# Tuning a nanobody against ribosomal protein eS24

The target is small ribosomal subunit protein eS24 from the Asgard group.

Target sequence: MKIKVVEKKTNVLLDRLEVSFIVESEKETPKRLEVRSKLAALINYDENLVIIKGIHQETGNRKSKGMAHAYKTVDNLKHVEPEYLIKRNTPKAPKEKE

Starting nanobody, numbered sequentially along the chain: EVQLLESGGGEVQPGGSLRLSCAASGFTIGTNTMSWYRQAPGKQREWVSTIYSDGNTDYAESVKGRFTISRDNAKNTLYLQMSSLRAEDTAVYYCAKLFLAFGPDGSPYYEPYYWGQGTLVTVKP

Structure prediction before any mutation:
């Protein structure tokens, strides 16, 4: 999986980074949480403060277009992002190994 | 896929030192919140220390001044330097990748999501 950042735009009114990106995958549609983790490293933001808004596969090729929001603080993310997007960007409940 | 592998445990005398390592794969530790936990025989797992993505650190009161959490982002490895070890530090030590969650009232909290298999530290009496 390769991720290319197409554009980064600071939204000063919402105090967030808005990121357009392309994902290239040789196999299946990219998984949201994997994209989130790789994108966070590319833009040097805390993975927990990156929200993947959407990933849409283009017809007839192995490329997907995506949009993300990145925040510097937990408080700002909580105030601005819709609950359903936060939930979609949360892993399944952790299992404790015994 | 996320994997965490702890190492560096062993037997040590009281007052001794050990350095634990946690090799991470499948994610970048430098853009994540990482923690050490420990579990003594017959006890519940307890939090030891956290390093945040910005490099800030936090420690359980029982280990402040004796333990130092750190990381090497080039090696994608988390460390716990332990000194002035005591018998009560005997435990299996776990490395964890934390994720941000929100409770029913919207309060944020960090929850361990991925765990390593642990490394045993024994401080002899």
């Amino acid at each position: 999986m390769k991720i290319k950042v197409v554009e980064k735009k600071t939204n000063v009114l919402l105090d967030r980074l808005e990121v357009s990106f392309i994902v290239e995958s040789e196999k299946e549609t990219p998984k949201r949480l994997e994209v989130r983790s790789k994108l966070a490293a590319l833009i040097n933001y805390d993975e927990n403060l990156v929200i993947i808004k959407g990933i849409h596969q283009e017809t007839g090729n192995r490329k997907s277009k995506g949009m993300a929001h990145a925040y510097k603080t937990v408080d700002n993310l909580k105030h601005v992002e819709p609950e359903y997007l936060i939930k979609r960007n949360t892993p399944k409940a952790p299992k404790e190994k015994e | 896929e996320v994997q965490l592998l702890e190492s560096g445990g062993g037997e040590v005398q009281p007052g001794g030192s050990l350095r634990l390592s946690c090799a991470a794969s499948g994610f970048t530790i430098g853009t994540n919140t990482m923690s050490w936990y420990r579990q003594a025989p017959g006890k519940q797992r307890e939090w030891v220390s956290t390093i945040y993505s910005d490099g800030n650190t936090d420690y359980a009161e029982s280990v402040k001044g004796r333990f130092t959490i750190s990381r090497d982002n080039a090696k994608n490895t988390l460390y716990l330097q332990m000194s002035s070890l005591r018998a009560e530090d005997t435990a299996v030590y776990y490395c964890a990748k934390l994720f941000l969650a929100f409770g029913p009232d919207g309060s944020p909290y960090y929850e361990p999501y991925y765990w390593g298999q642990g490394t045993l530290v024994t401080v002899k009496p």

All structures and binding effects here are computed predictions, not experimental measurements.

## Contacts across the binding loops

What does p.Pro108Val do in the nanobody's CDR3 loop?

It is predicted to destabilize the complex relative to the reference, meaning the best design so far, here the starting nanobody. Pro108 rests against Val74 in a target helix. Valine keeps that contact and reaches target Lys78, but binder Phe102 loses its own contact with Val74. Proline's rigid ring may help hold the loop in shape.

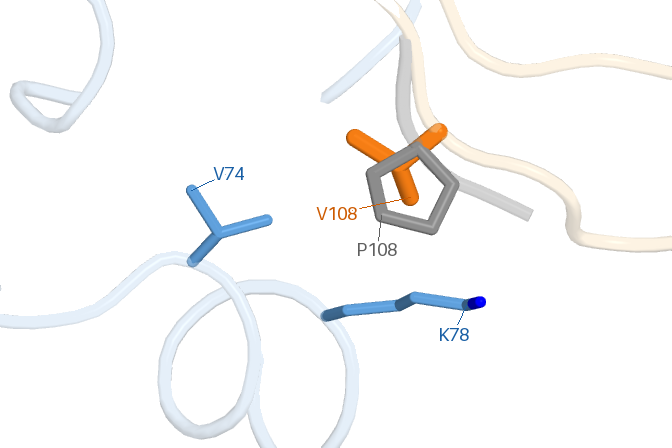
The p.Pro108Val swap, with the old side chain gray, the new one orange and target Val74 and Lys78 blue. Here and below, any dashes link polar atoms that lie close in one sampled model; some don't hold up in repeat predictions, and the text doesn't count them.

How does p.Ser53Lys fare in CDR2?

This swap is predicted to destabilize the complex strongly. Binder Ser53 sits against target Asp46 and hydrogen-bonds to it. Lysine might seem a natural partner for aspartate, yet the variant has no reliable binding arrangement. The site probably suits a short hydroxyl side chain better than a long, charged one.

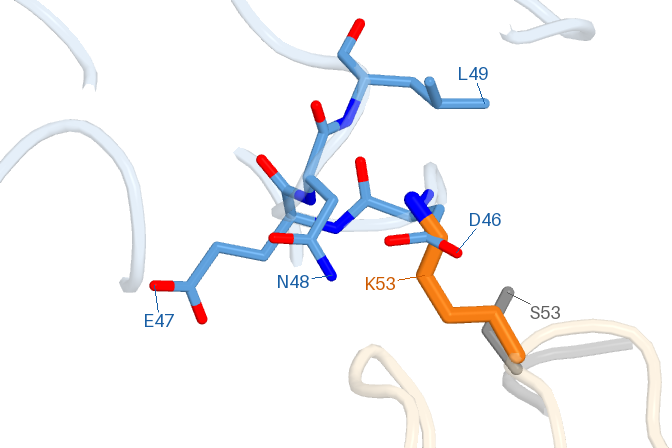
The p.Ser53Lys variant laid onto the reference pose, beside target Asp46, Glu47, Asn48 and Leu49.

What follows from p.Thr31Leu + p.Lys97Asn + p.Tyr113Phe, spanning CDR1 and CDR3?

Together they are predicted to destabilize the complex greatly. In the reference, binder Thr31 lies against target Asn44 and Tyr45 and shares a backbone hydrogen bond with target Glu47. Binder Lys97 forms a salt bridge with that glutamate, while Tyr113 covers target Pro91, Lys92 and Pro94. The variant cannot be placed with confidence. Removing the positive charge is a plausible cause, though the swaps are not tested separately.

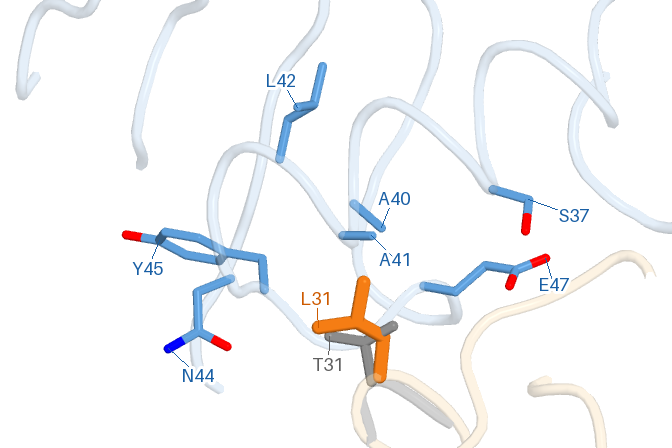
The p.Thr31Leu swap overlaid on the reference pose, with target residues including Asn44, Tyr45 and Glu47.

And p.Ser53Tyr + p.Phe102Ala + p.Glu111Tyr, in CDR2 and CDR3?

A large destabilization is predicted, and the new contacts are uncertain. Binder Phe102 normally nestles among target Val74, Lys78 and Ile86, a helical surface that alanine is probably too small to cover. Tyrosine also adds bulk where Ser53 meets target Asp46 and where Glu111 meets target Pro94. Any of these changes could contribute.

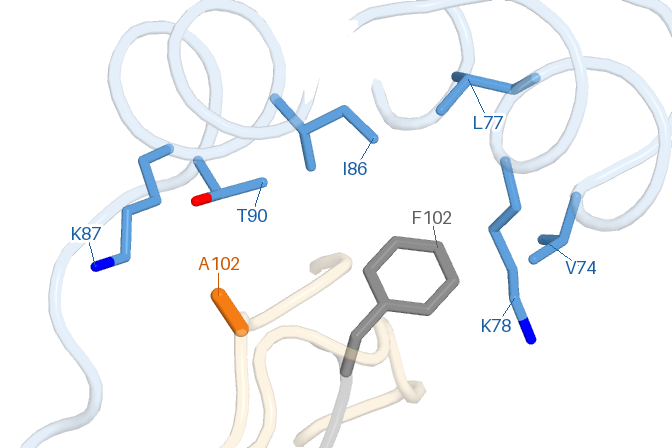
The p.Phe102Ala swap among target residues including Val74, Leu77, Lys78 and Ile86.

What happens with p.Thr33Val in CDR1?

It is predicted to stabilize the complex, and Val33 joins the reference. Valine replaces threonine's hydroxyl with a methyl group while keeping the branched shape. Both residues only graze target Asp46 and Asn48, and a backbone hydrogen bond between binder Leu98 and target Asn48 disappears. The contacts therefore do not explain the gain.

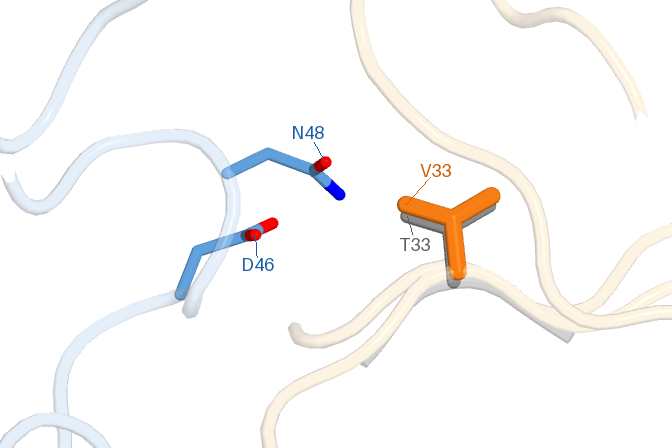
The p.Thr33Val swap next to target Asp46 and Asn48.

How does the nanobody respond to p.Phe27Leu + p.Phe102Leu + p.Tyr113Ile?

The combination is predicted to destabilize the complex severely, leaving no dependable pose. Phe27 in CDR1 only brushes target Ser37 and Glu47. In CDR3, however, Phe102 leans on target Val74, Lys78 and Ile86, and Tyr113 lies along the target loop from Pro91 to Pro94. Each swap trades a flat ring for a smaller aliphatic group, suggesting that hydrophobicity alone is insufficient at one or more of these sites.

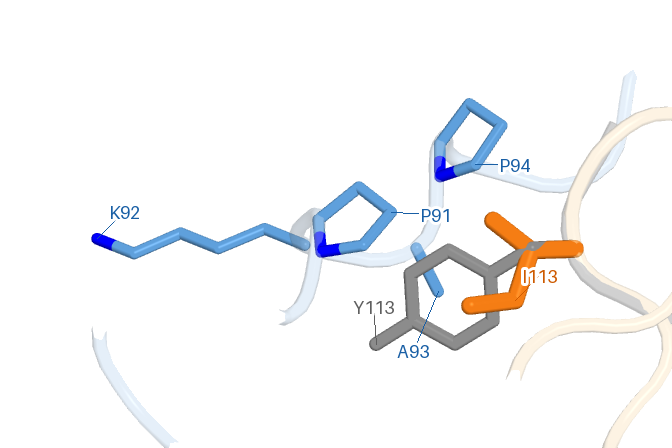
The p.Tyr113Ile swap alongside target Pro91, Lys92, Ala93 and Pro94.

What is the effect of p.Asp54Asn in CDR2?

The prediction is a strongly destabilized complex. Binder Asp54 has no persistent contact with the target, yet its neutral counterpart leaves the nanobody without a trustworthy placement. Direct contacts offer no explanation, although the charge might influence loop shape or longer-range electrostatics.

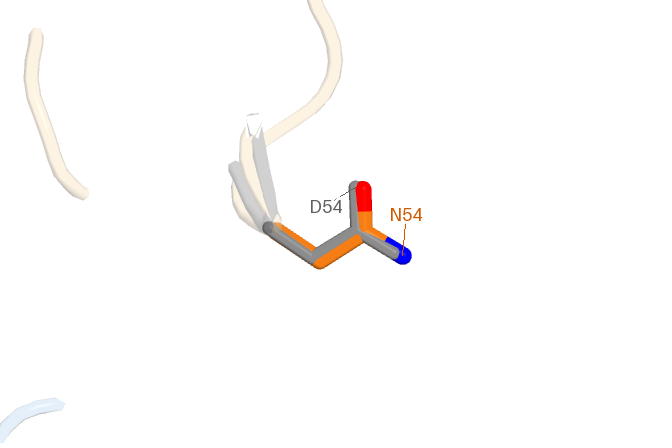
The p.Asp54Asn variant laid onto the reference pose, with no target residue near enough to draw.

Where does p.Phe27Tyr + p.Thr31Trp + p.Pro108Tyr lead?

These swaps are predicted to destabilize the complex sharply, and no clear binding mode emerges. All enlarge binder side chains: Phe27 near target Ser37, Thr31 against target Asn44 and Tyr45, and Pro108 on target Val74. Tryptophan might crowd the close backbone approach to target Glu47, but its effect cannot be separated from the others.

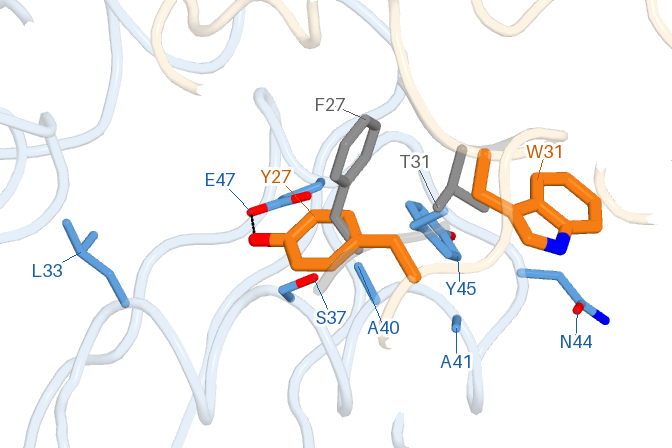
The p.Thr31Trp and p.Phe27Tyr swaps, with target residues including Ser37, Asn44, Tyr45 and Glu47.

## The middle of CDR3

What comes of p.Phe99His + p.Gly103Ser + p.Asp105Gly?

This variant is predicted to destabilize the complex. Binder Phe99 contacts target Thr90 and Pro91, whereas the smaller, more polar histidine retains only Pro91. Binder positions 103 and 105 make no lasting target contact before or after. A new backbone hydrogen bond from binder Gly106 to target Lys78 apparently does not offset the reduced packing or any change in loop flexibility.

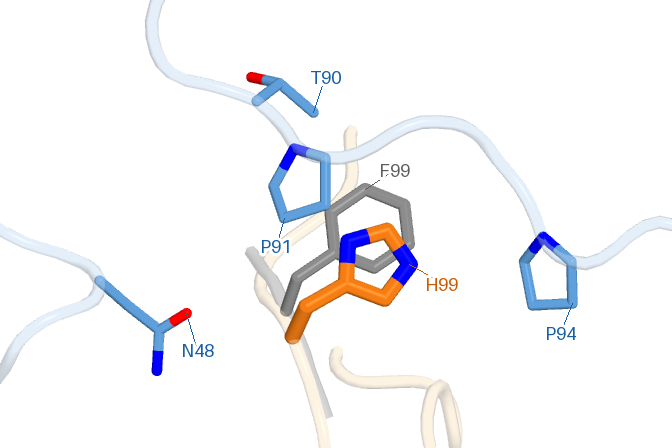
The p.Phe99His swap near target Asn48, Thr90, Pro91 and Pro94.

What about p.Ala101Tyr + p.Gly103Ser + p.Ser107Thr?

This set is predicted to stabilize the complex greatly, and all three swaps enter the reference alongside Val33. Binder Ala101 has no regular partner, but tyrosine reaches target Thr90 and Ala93 and hydrogen-bonds to the backbone of target Pro91. Binder positions 103 and 107 still make no sustained contact. Meanwhile, binder Thr28 loses its packing against target Ala41, as does Phe99 against target Thr90.

Tyr101 is the likeliest contributor, since its ring can cover the loop while its hydroxyl can pair with exposed backbone. No variant isolates it, however.

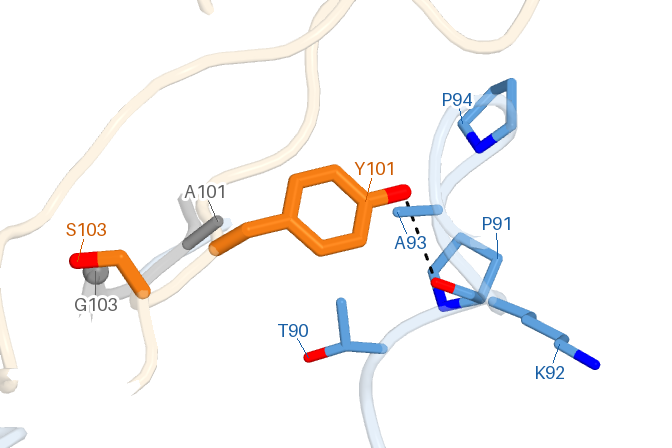
The p.Ala101Tyr and p.Gly103Ser swaps, with the target loop from Thr90 to Pro94.

How does p.Phe99His + p.Asp105Gly + p.Thr107Tyr compare with this new reference?

It is predicted to destabilize the complex substantially. Histidine preserves the contact with target Pro91, and binder positions 105 and 107 remain unengaged. Elsewhere, the hydrogen bond from binder Tyr101 moves from the backbone of target Pro91 to that of Lys92, and Phe102 picks up target Leu77. These shifts may reflect a less favorable seating of CDR3.

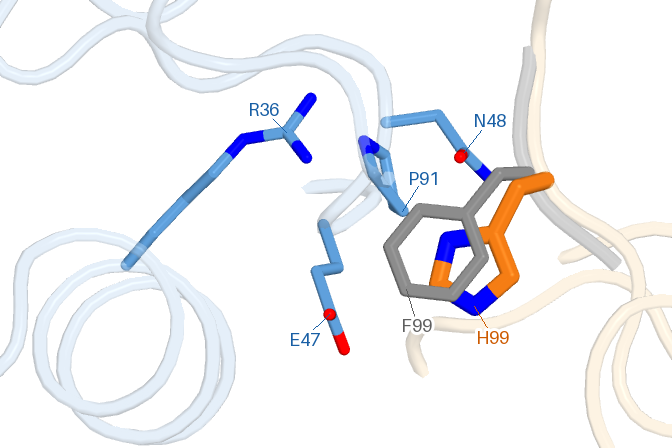
The p.Phe99His swap with target Arg36, Glu47, Asn48 and Pro91.

## Around target Pro94 and Ala41

What does p.Glu111Gln do in CDR3?

Predicted stability stays about the same, so the reference keeps Glu111. That glutamate only skims target Pro94, while glutamine settles against it and hydrogen-bonds to its backbone. Binder Thr28 also regains target Ala41. A hydrogen bond at an exposed edge may earn little because it replaces bonds to water.

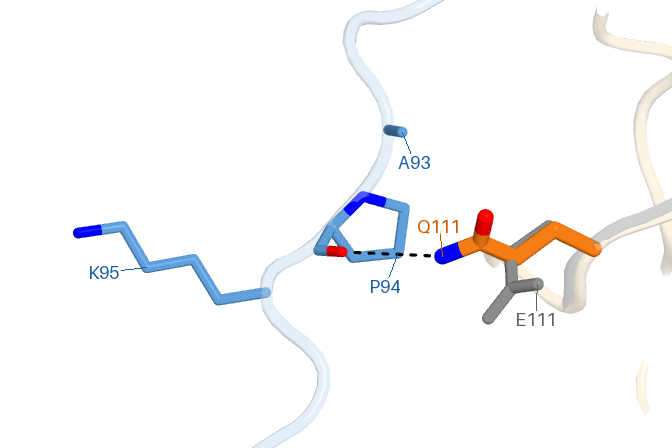
The p.Glu111Gln swap beside target Ala93, Pro94 and Lys95.

And p.Thr28Ile in CDR1?

It is predicted to leave the complex essentially unchanged and is not carried forward. Isoleucine turns a glancing contact with target Ala41 into closer packing. The nonpolar pairing is reasonable, but alanine may offer too little surface to matter.

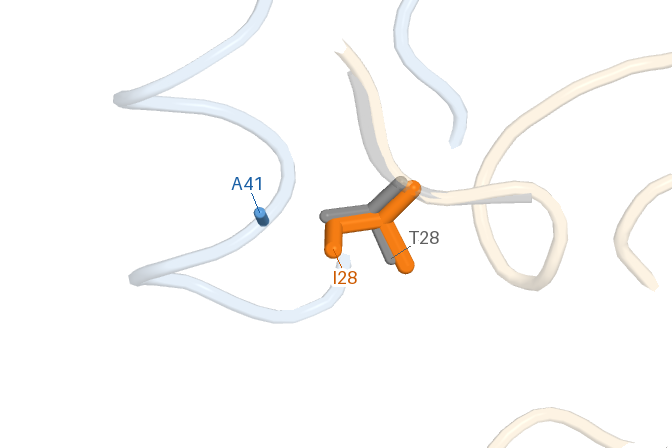
The p.Thr28Ile swap facing target Ala41.

How does p.Glu111Trp fare?

The complex is predicted to be about as stable as before, and the reference stands. Tryptophan lies against target Pro94 and reaches the target's own Lys97, while binder Thr28 again meets target Ala41. With glutamate, glutamine and tryptophan performing alike, this position seems to contribute little.

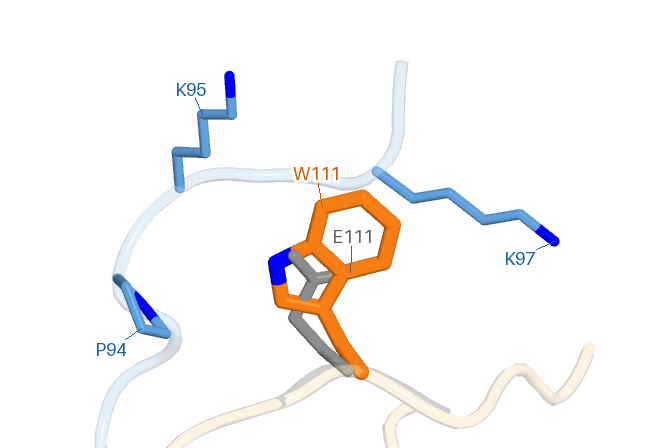
The p.Glu111Trp swap near target Pro94, Lys95 and Lys97.

What results from p.Tyr113Trp, further along CDR3?

It is predicted neither to stabilize nor to destabilize the complex appreciably, so Tyr113 stays. Tyrosine contacts target Pro91 and Pro94, and tryptophan extends that coverage to Lys92 and Ala93. Aromatic faces pair well with proline rings, and tyrosine may already supply most of the benefit.

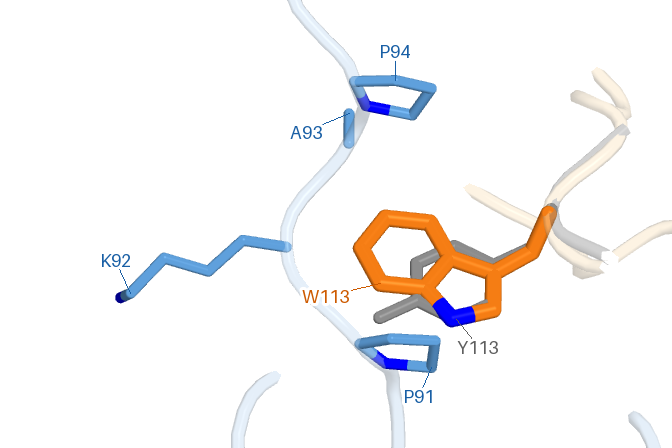
The p.Tyr113Trp swap along target Pro91, Lys92, Ala93 and Pro94.

## CDR3 near target Asn48 and Val74

What happens with p.Phe99Leu + p.Tyr110Arg + p.Pro112Val?

Strong destabilization is predicted. Binder Leu99 still meets target Pro91, and Arg110, like the tyrosine before it, lightly touches target Asn48 and Val74. Val112 gives up proline's faint contact with target Pro94. The clearer losses are indirect: binder Tyr101 no longer hydrogen-bonds to target Pro91, and Tyr113 no longer rests on it. The swapped residues may help position these neighbors.

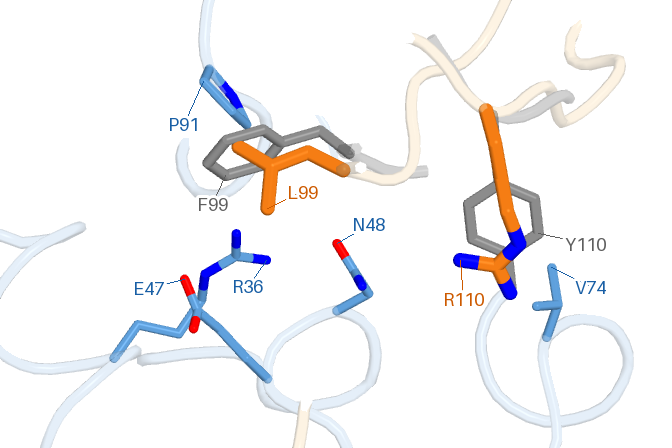
The p.Phe99Leu and p.Tyr110Arg swaps, with target residues including Asn48, Val74 and Pro91.

What is the effect of p.Leu100Lys + p.Glu111Gln + p.Tyr113Phe?

The variant is predicted to destabilize the complex heavily, and its placement is unresolved. Binder Leu100 fits against target Asn48 and Val74 and makes a backbone hydrogen bond with Asn48, so lysine could bring a charge into a partly buried site. Gln111 is neutral in effect on its own, making it a less likely cause. Phe113, which removes a hydroxyl beside the target prolines, appears only in unfavorable combinations and cannot be cleared.

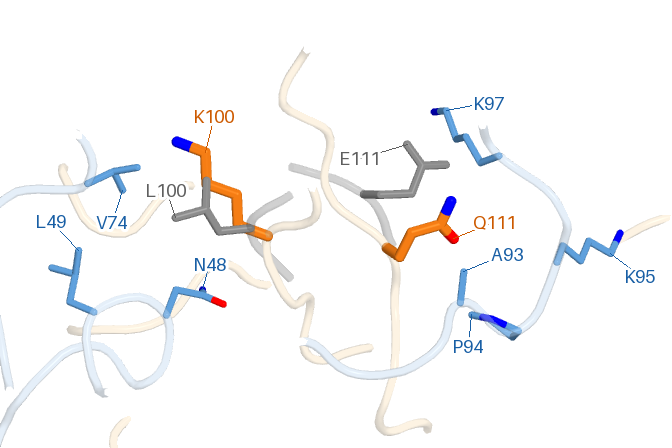
The p.Leu100Lys and p.Glu111Gln swaps, with target residues including Asn48, Val74 and Pro94.

## The whole interface

The best design carries p.Thr33Val + p.Ala101Tyr + p.Gly103Ser + p.Ser107Thr. Its interface is confidently modelled, and it is predicted to form a much more stable complex than the starting nanobody.

Final sequence: EVQLLESGGGEVQPGGSLRLSCAASGFTIGTNVMSWYRQAPGKQREWVSTIYSDGNTDYAESVKGRFTISRDNAKNTLYLQMSSLRAEDTAVYYCAKLFLYFSPDGTPYYEPYYWGQGTLVTVKP

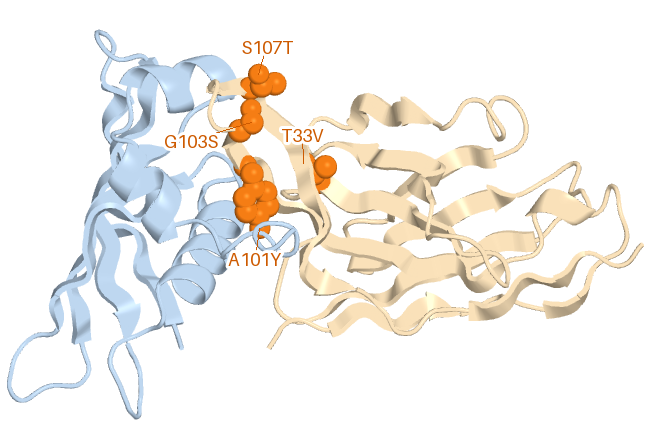
The final complex, with the target pale blue, the binder pale orange and side chains that differ from the start as orange spheres.

At the target's acidic loop around Asp46 and Glu47, the predictions favor compact polar binder residues (Thr31, Asn32 and Ser53), plus a salt bridge from binder Lys97. Across target Asn48 and the helical patch of Val74, Lys78 and Ile86, they favor the binder's nonpolar Leu100, Phe102 and Pro108. Along the target loop from Thr90 to Pro94, they favor aromatic binder residues: Phe99, Tyr101 with its hydrogen bond to the target backbone, and tyrosine or tryptophan at 113. The evidence for Tyr101 comes with Ser103 and Thr107 alongside it.

Binder Val33 and Asp54 are also preferred, for reasons the contacts do not reveal, while extra contacts at binder positions 28 and 111 bring no clear predicted gain. Single swaps argue against lysine at 53, asparagine at 54 and valine at 108. With less certainty, because the swaps come in groups, the predictions also discourage enlarging binder Thr31, neutralizing Lys97, replacing Phe99, putting a charge at 100 or removing the rings at 102 and 113.